# Designing a minibinder for a RimI-like acetylase

The target, a ribosomal protein S18 acetylase RimI-like enzyme from Actinomycetes: MSEIEIRVVRYDSLVAQQLVADALADLGRRYGGSGDETPVDVRDFESPSGAFLVAYLGGEPVGCGAWRSHGDDGETAELKRMYTAPAARGRGVARAVLGAVERSAREHGRKRLILECGDKQPEAIAMYESCGYVRIENFGYYRDSPDCLSYGRPL

The starting 69-residue minibinder: DLEFILSGLRWIMPRGNISEKTIERAYQLARDSNIKATLPFRDKETGEKYYLTFRRRGDEVVVSLRKRR

Folding the sequences together gives this model.
């Protein structure tokens, strides 16, 4: 089979928007509501302040992830929109996307990557922990939610 | 400093399956960005559950070990 190919795309592209819709629908199913309500701007995910990445298998888009600037220190990136399509799960797609996001953020001078994750995403939690992420104090839109488990890693 | 913190934690690290790299990452997050890092673990020998917490206080990183539940 084809190797995982990862491409930077615009957040407002058709492929990105379909994957984002799928990601939000999946979060909605897990938590019994709408997906992630955190405000985002299309420009959050554009160089130099962010990037949006799509993973392909055999030419098919199967997953995504992105980073954007967090706060005003110029050094902290926030991971957003991590998603792998159900048919492509268990094949290393999420790990590959995460590595690419980390490389992109590092190349743009970021010193750390932080994220919010929910307690109904045990597979994601396991992946982040195995990749060297550690629990941190909650920081974002869901900072006061008991379901939010925030993570971070130096880059 | 990181070496002092590692020295004080060497007794619990293998019991909680906590690597030196994990301690270093938590330390760096606290030192460099004022992010409070919190490592939950279970002591394999006693079954007790703990948090190790790293936070910056001035120019030092303060580590605390607290029992969970």
């Amino acid at each position: 089979m084809s190797e995982i190919e990862i491409r930077v795309v615009r957040y407002d592209s058709l492929v990105a928007q379909q994957l984002v819709a799928d990601a939000l629908a999946d979060l909605g199913r897990r938590y019994g509501g709408s997906g992630d309500e955190t405000p985002v701007d299309v420009r959050d995910f554009e160089s130099p302040s962010g990037a949006f990445l799509v993973a392909y298998l055999g030419g098919e888009p199967v997953g995504c992830g992105a980073w954007r600037s967090h706060g005003d220190d110029g050094e902290t990136a926030e991971l957003k929109r991590m998603y792998t399509a159900p048919a492509a799960r268990g094949r290393g797609v999420a790990r590959a996307v995460l590595g690419a996001v980390e490389r992109s953020a590092r190349e743009h001078g970021r010193k750390r990557l932080i994220l919010e994750c929910g307690d109904k995403q045990p597979e994601a939690i396991a992946m982040y922990e195995s990749c060297g992420y550690v629990r941190i104090e909650n920081f974002g839109y869901y900072r006061d939610s008991p379901d939010c488990l925030s993570y971070g890693r130096p880059l | 400093d990181l070496e002092f913190i590692l020295s004080g934690l060497r007794w619990i690290m293998p019991r909680g399956n906590i690597s030196e790299k994990t301690i270093e990452r938590a330390y760096q997050l606290a030192r460099d960005s004022n992010i409070k890092a919190t490592l939950p673990f279970r002591d394999k020998e006693t079954g007790e559950k703990y948090y190790l917490t790293f936070r910056r206080r001035g120019d030092e990183v303060v580590v605390s070990l607290r029992k969970r539940r």

The target site offers nonpolar I114, V134, I136, F139 and P154 among charged R112, R135, E137 and R153. The binder starts with its second helix against R112 and P154, while the following loop and first strand form backbone hydrogen bonds with E137 and R135. Residues numbered 70 or above are the target's; all others named here are the binder's.

Every structure and outcome is a computed prediction, not a laboratory measurement. Each variant is built from and compared with the best design so far, and only improvements carry forward.

## 1. Positions 25 and 37

Q: In what direction, if any, do R to M at position 25 and A to G at position 37 move predicted binding?

A: Downward. Helix residue M25 removes a positive charge beside target R153, but binder K36 loses its backbone bond to E137. Glycine may loosen the strand.

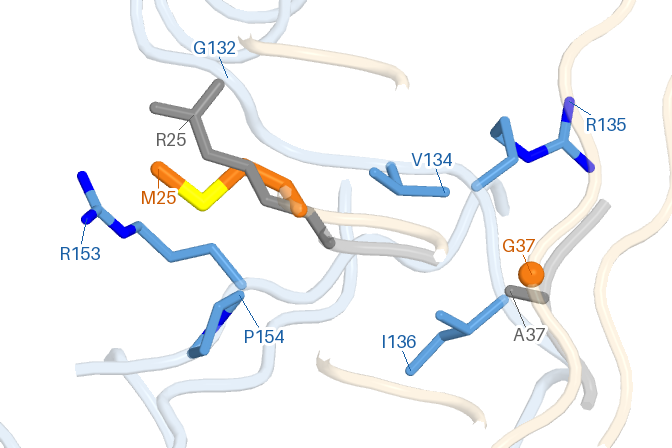
R to M at position 25 and A to G at position 37 near V134 and R153, with old side chains gray, new ones orange and target residues blue. In every panel, a dashed line is a polar contact in that particular model; the text counts only contacts that most of the models share.

## 2. Positions 32, 33 and 35

Q: Do D to E at position 32, S to G at position 33 and I to F at position 35 help or hurt?

A: They help greatly in the prediction and are kept. In the loop, I35 rested against target I136; F35 also reaches T76, R112, I114 and F139. In the helix, E32 gains a backbone hydrogen bond to R112, while G33 gives up most contact there. The ring plausibly fills the patch better, though its contribution is not isolated.

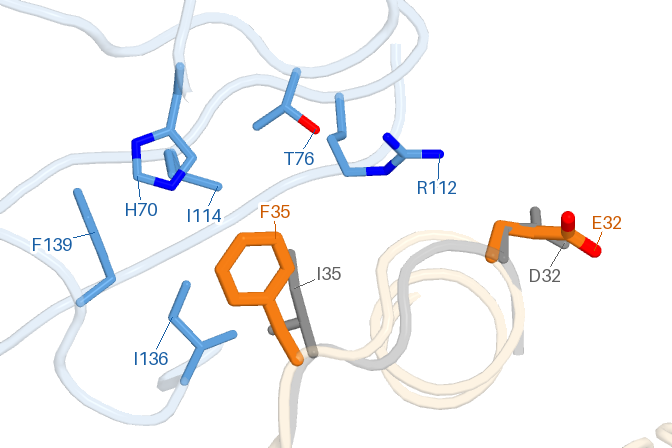
I to F at position 35 and D to E at position 32, with target R112, I114 and I136.

## 3. Positions 25, 36 and 37

Q: Is predicted binding better, worse or the same with R to L at position 25, K to R at position 36 and A to E at position 37?

A: Far worse, with no reliable placement of the binder. A37 grazed target V134 and I136, nonpolar neighbours that may suit glutamate poorly.

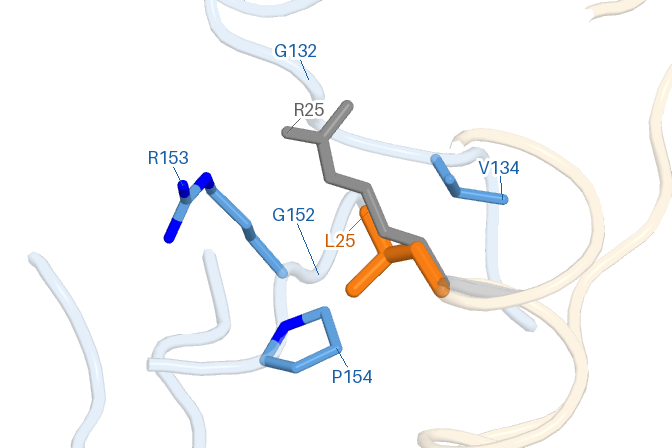
R to L at position 25, overlaid on the earlier pose near target P154.

## 4. Positions 25, 26 and 37

Q: Are R to F at position 25, A to K at position 26 and A to S at position 37 harmful or helpful?

A: Very harmful to the modelled complex, whose arrangement becomes uncertain. Lysine may be too long and polar where helix residue A26 brushed target V134.

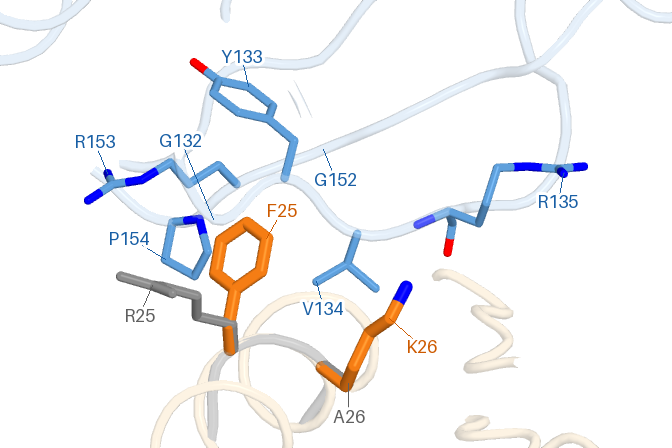
R to F at position 25 and A to K at position 26, overlaid on the earlier pose near target V134 and P154.

## 5. Positions 7, 35 and 39

Q: After S to R at position 7, F to H at position 35 and L to I at position 39, does predicted binding go down?

A: Yes, sharply, leaving no dependable contacts to inspect. S7, in the first helix, had no steady partner. Polar histidine may replace F35 poorly against target I114 and I136.

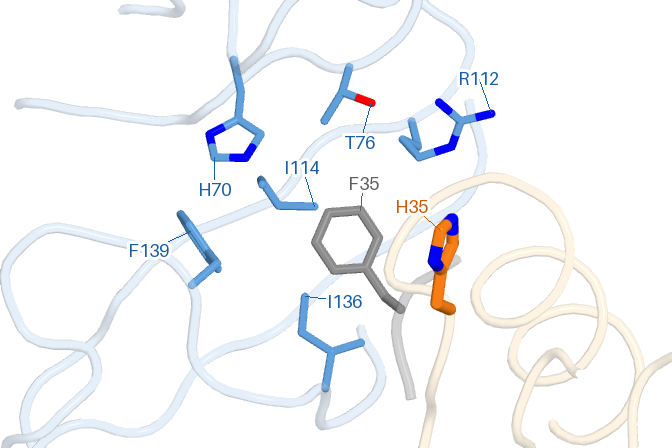
F to H at position 35, overlaid on the earlier pose near target I114 and I136.

## 6. Positions 34 and 39

Q: How does the variant with N to R at position 34 and L to Y at position 39 fare?

A: Far worse in the prediction, which cannot place it reliably. Loop residue N34 only skimmed target E137; tyrosine may crowd V134, where strand residue L39 rested.

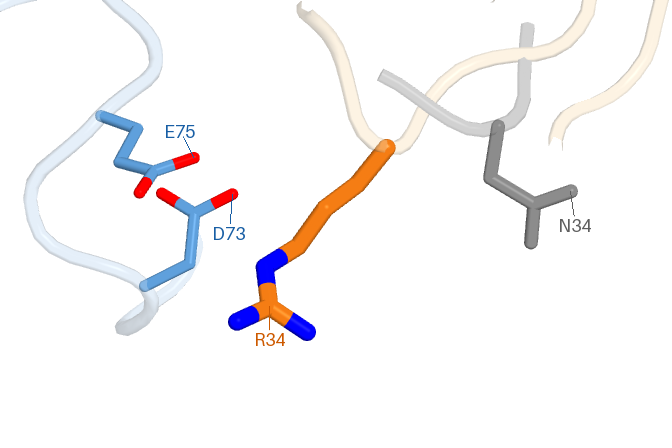
N to R at position 34, with target D73 and E75.

## 7. Positions 25, 33 and 37

Q: Which way, if any, do R to N at position 25, G to D at position 33 and A to D at position 37 move predicted binding?

A: Steeply downward, and the docking is unresolved. Aspartate might complement nearby target arginines, but generally favors neither helix nor strand.

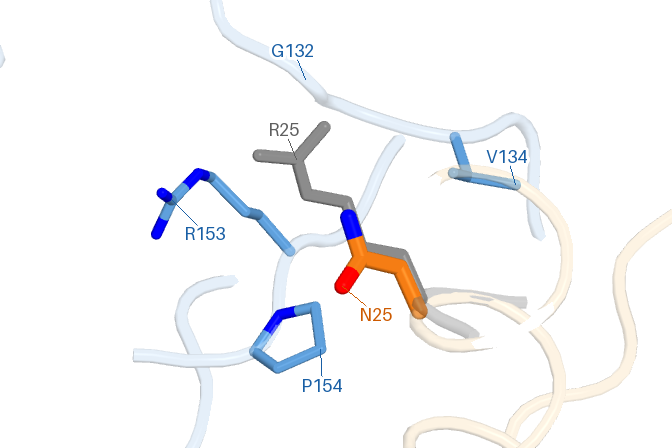
R to N at position 25, overlaid on the earlier pose near target R153.

## 8. Positions 25, 26 and 36

Q: Do R to K at position 25, A to Y at position 26 and K to Q at position 36 help or hurt?

A: They hurt predicted binding badly, and no clear interface emerges. K25 preserves the charge, so bulk beside target V134 or losing lysine beside E137 seems a likelier cause.

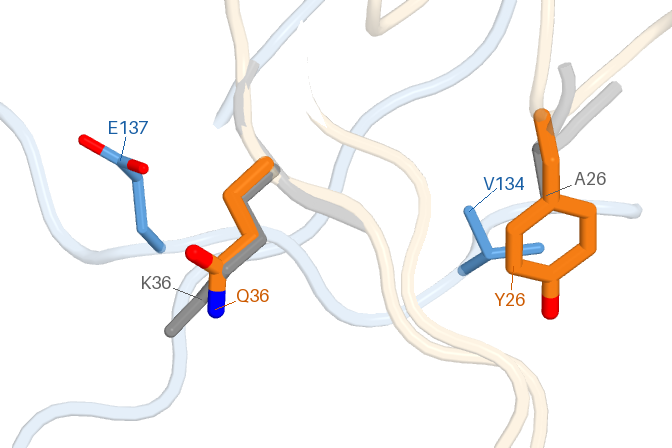
K to Q at position 36 and A to Y at position 26, with target V134 and E137.

## 9. Positions 37 and 39

Q: Is predicted binding better, worse or the same with A to P at position 37 and L to Y at position 39?

A: Far worse, without a trustworthy structure. Proline lacks an amide hydrogen and could distort the strand that pairs with target R135.

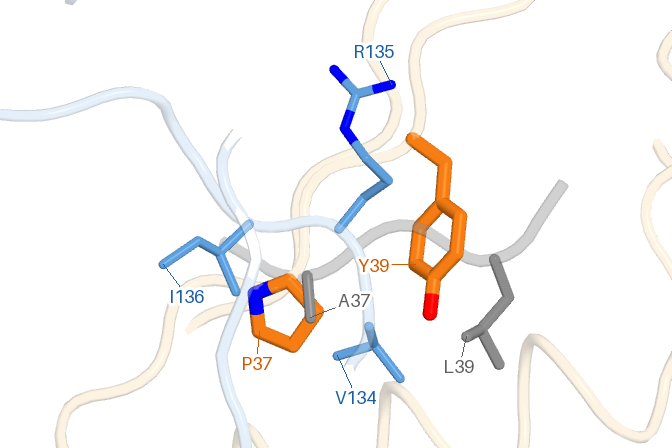
A to P at position 37 and L to Y at position 39, with target V134 and R135.

## 10. Positions 36 and 37

Q: Are K to E at position 36 and A to K at position 37 harmful or helpful?

A: Very harmful in the prediction, leaving the binder's placement doubtful. E36 may repel target E137, and K37 may not fit alanine's space.

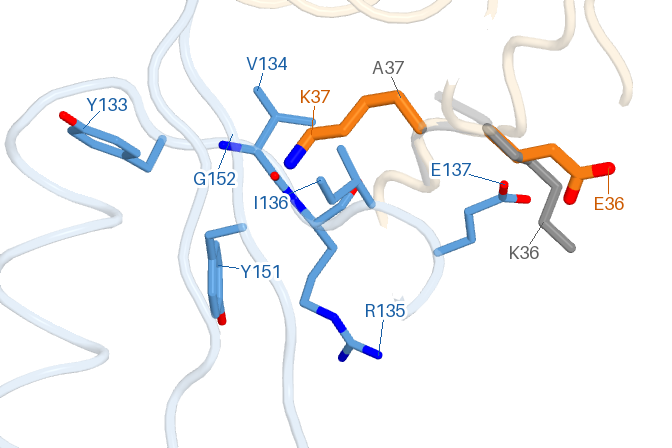
K to E at position 36 and A to K at position 37, overlaid on the earlier pose near target V134 and E137.

## 11. Positions 25 and 26

Q: After R to Y at position 25 and A to Y at position 26, does predicted binding go down?

A: Yes, greatly, with no convincing fit. Adjacent rings may prevent the helix from settling against target V134 and P154.

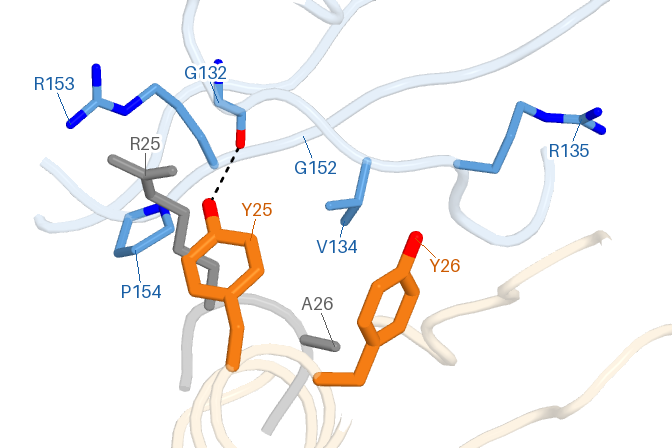
R to Y at position 25 and A to Y at position 26, with target V134 and P154.

## 12. Positions 25 and 40

Q: How does the variant with R to T at position 25 and P to F at position 40 fare?

A: It fares better in the prediction, and both changes stay. T25 meets target V134 and P154 without arginine's like charge near R153. Strand residue F40 lies against R135, a contact P40 had lost. Either change could explain the gain.

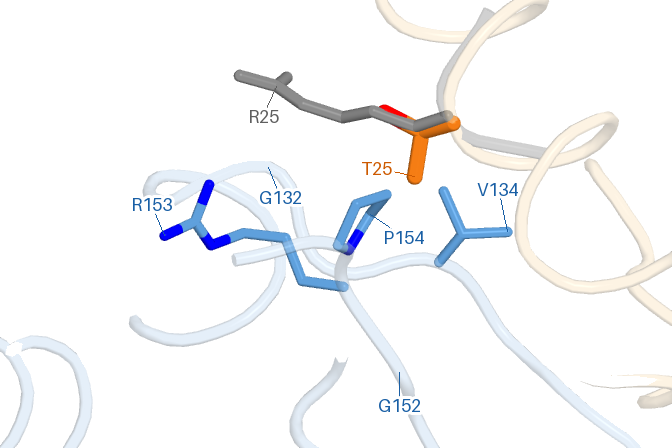
R to T at position 25, with target V134, R153 and P154.

## 13. Positions 29 and 33

Q: In what direction, if any, do L to M at position 29 and G to E at position 33 move predicted binding?

A: Far downward. E33 forms a salt bridge with target R112, but M29 lacks leucine's contacts with V134 and I136, and binder F35 loses T76. The bridge apparently cannot repay the lost packing.

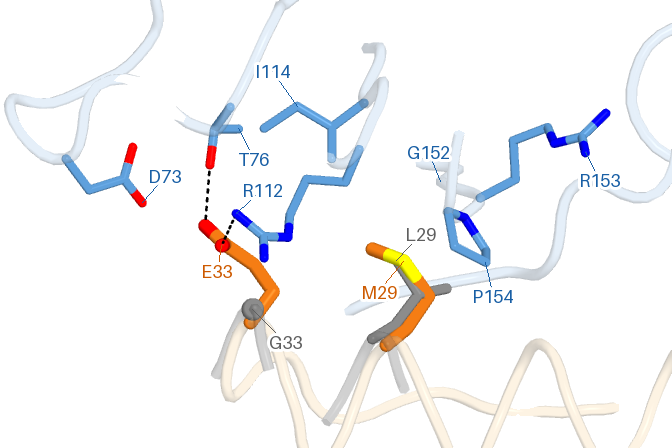
L to M at position 29 and G to E at position 33, with target R112 and P154.

## 14. Positions 26, 32 and 39

Q: Do A to F at position 26, E to Q at position 32 and L to F at position 39 help or hurt?

A: They hurt predicted binding severely, leaving the new contacts unknown. A26 and L39 both bordered target V134, where rings may lack room.

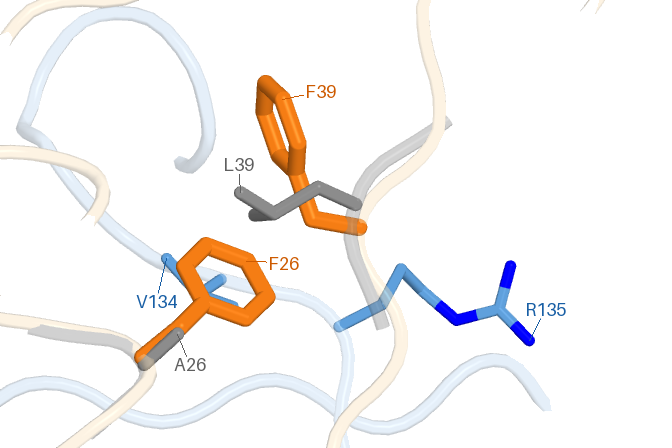
L to F at position 39 and A to F at position 26, overlaid on the earlier pose near target V134.

## 15. Positions 28 and 36

Q: Is predicted binding better, worse or the same with Q to Y at position 28 and K to Y at position 36?

A: Worse. Helix residue Y28 only grazes target P154, where glutamine packed. Y36 retains backbone pairing with E137 but loses an additional hydrogen bond, and binder L29 loses I136. Each loss may contribute.

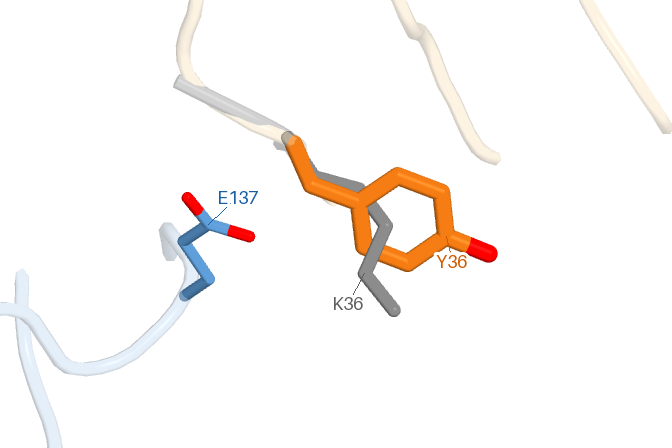
K to Y at position 36, with target E137.

## 16. Positions 34, 36 and 38

Q: Are N to K at position 34, K to E at position 36 and T to K at position 38 harmful or helpful?

A: Very harmful to the modelled complex. Backbone pairing survives at 36 and 38, and K34 finds no steady partner. E36 loses the additional hydrogen bond and brings negative charge beside target E137, suggesting repulsion.

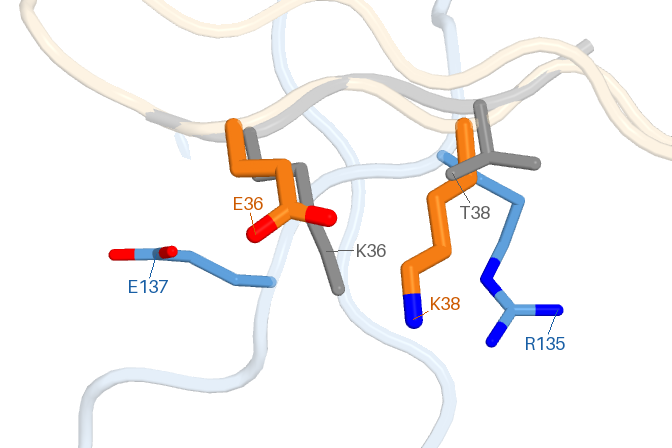
K to E at position 36 and T to K at position 38, with target R135 and E137.

## 17. Positions 29, 36 and 38

Q: After L to F at position 29, K to Q at position 36 and T to E at position 38, does predicted binding go down?

A: Yes, steeply, and the geometry is uncertain. Phenylalanine may fit poorly in leucine's place by target I136 and G152, while Q36 removes a charge complementary to E137.

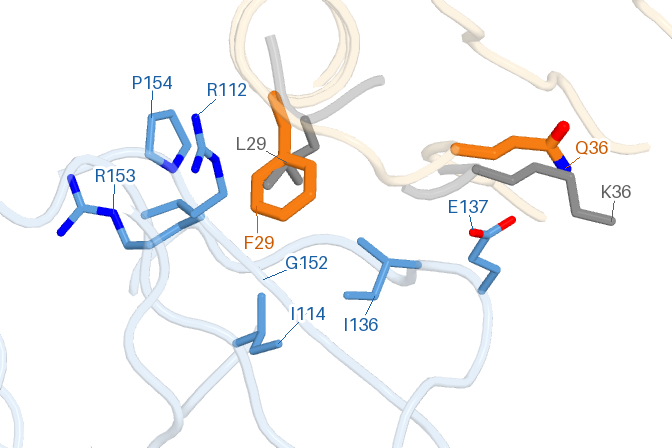
L to F at position 29 and K to Q at position 36, with target I136, E137 and G152.

## 18. Positions 11 and 39

Q: How does the variant with W to R at position 11 and L to I at position 39 fare?

A: It fares better in the prediction, and both changes are kept. Position 11, in the first helix, has no steady target contact before or after, and I39 touches V134 less than leucine did. The contacts do not explain this gain.

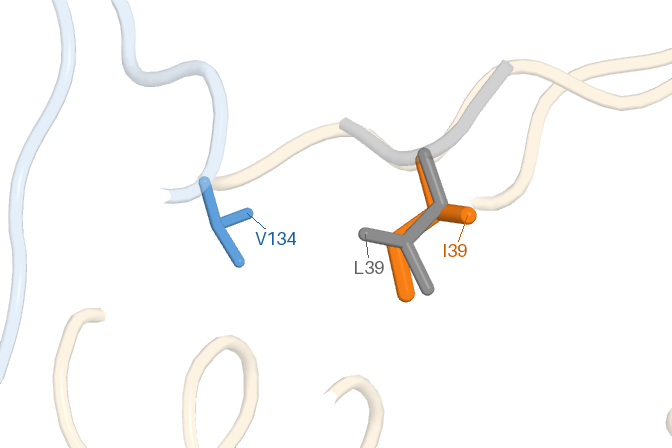
L to I at position 39, with target V134.

## What this target wants

Variant 18 is the best overall, predicted to bind far better than the start: DLEFILSGLRRIMPRGNISEKTIETAYQLAREGNFKATIFFRDKETGEKYYLTFRRRGDEVVVSLRKRR

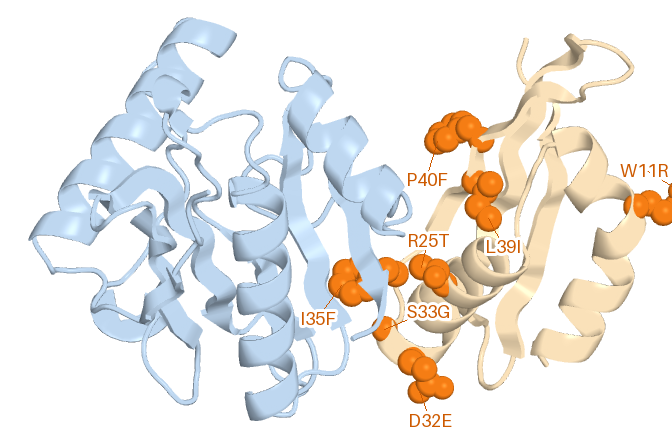
The final complex, with the target pale blue, the binder pale orange and side chains that differ from the start as orange spheres.

The predictions favor nonpolar packing from binder L29 and F35 around target I136, plus backbone pairing from positions 36 and 38 to E137 and R135. Lysine suits position 36, beside acidic E137. Around these, they favor compact T25 and polar Q28 against P154, E32 and G33 near R112, and aromatic F40 against R135.

They also favor keeping alanine at 26 and 37 and an aliphatic residue at 39. Variants with rings at 26 or 39, glutamate at 36, or replacements for L29 or F35 are all predicted to bind worse. Because every variant combines changes, these single-position preferences remain inferences.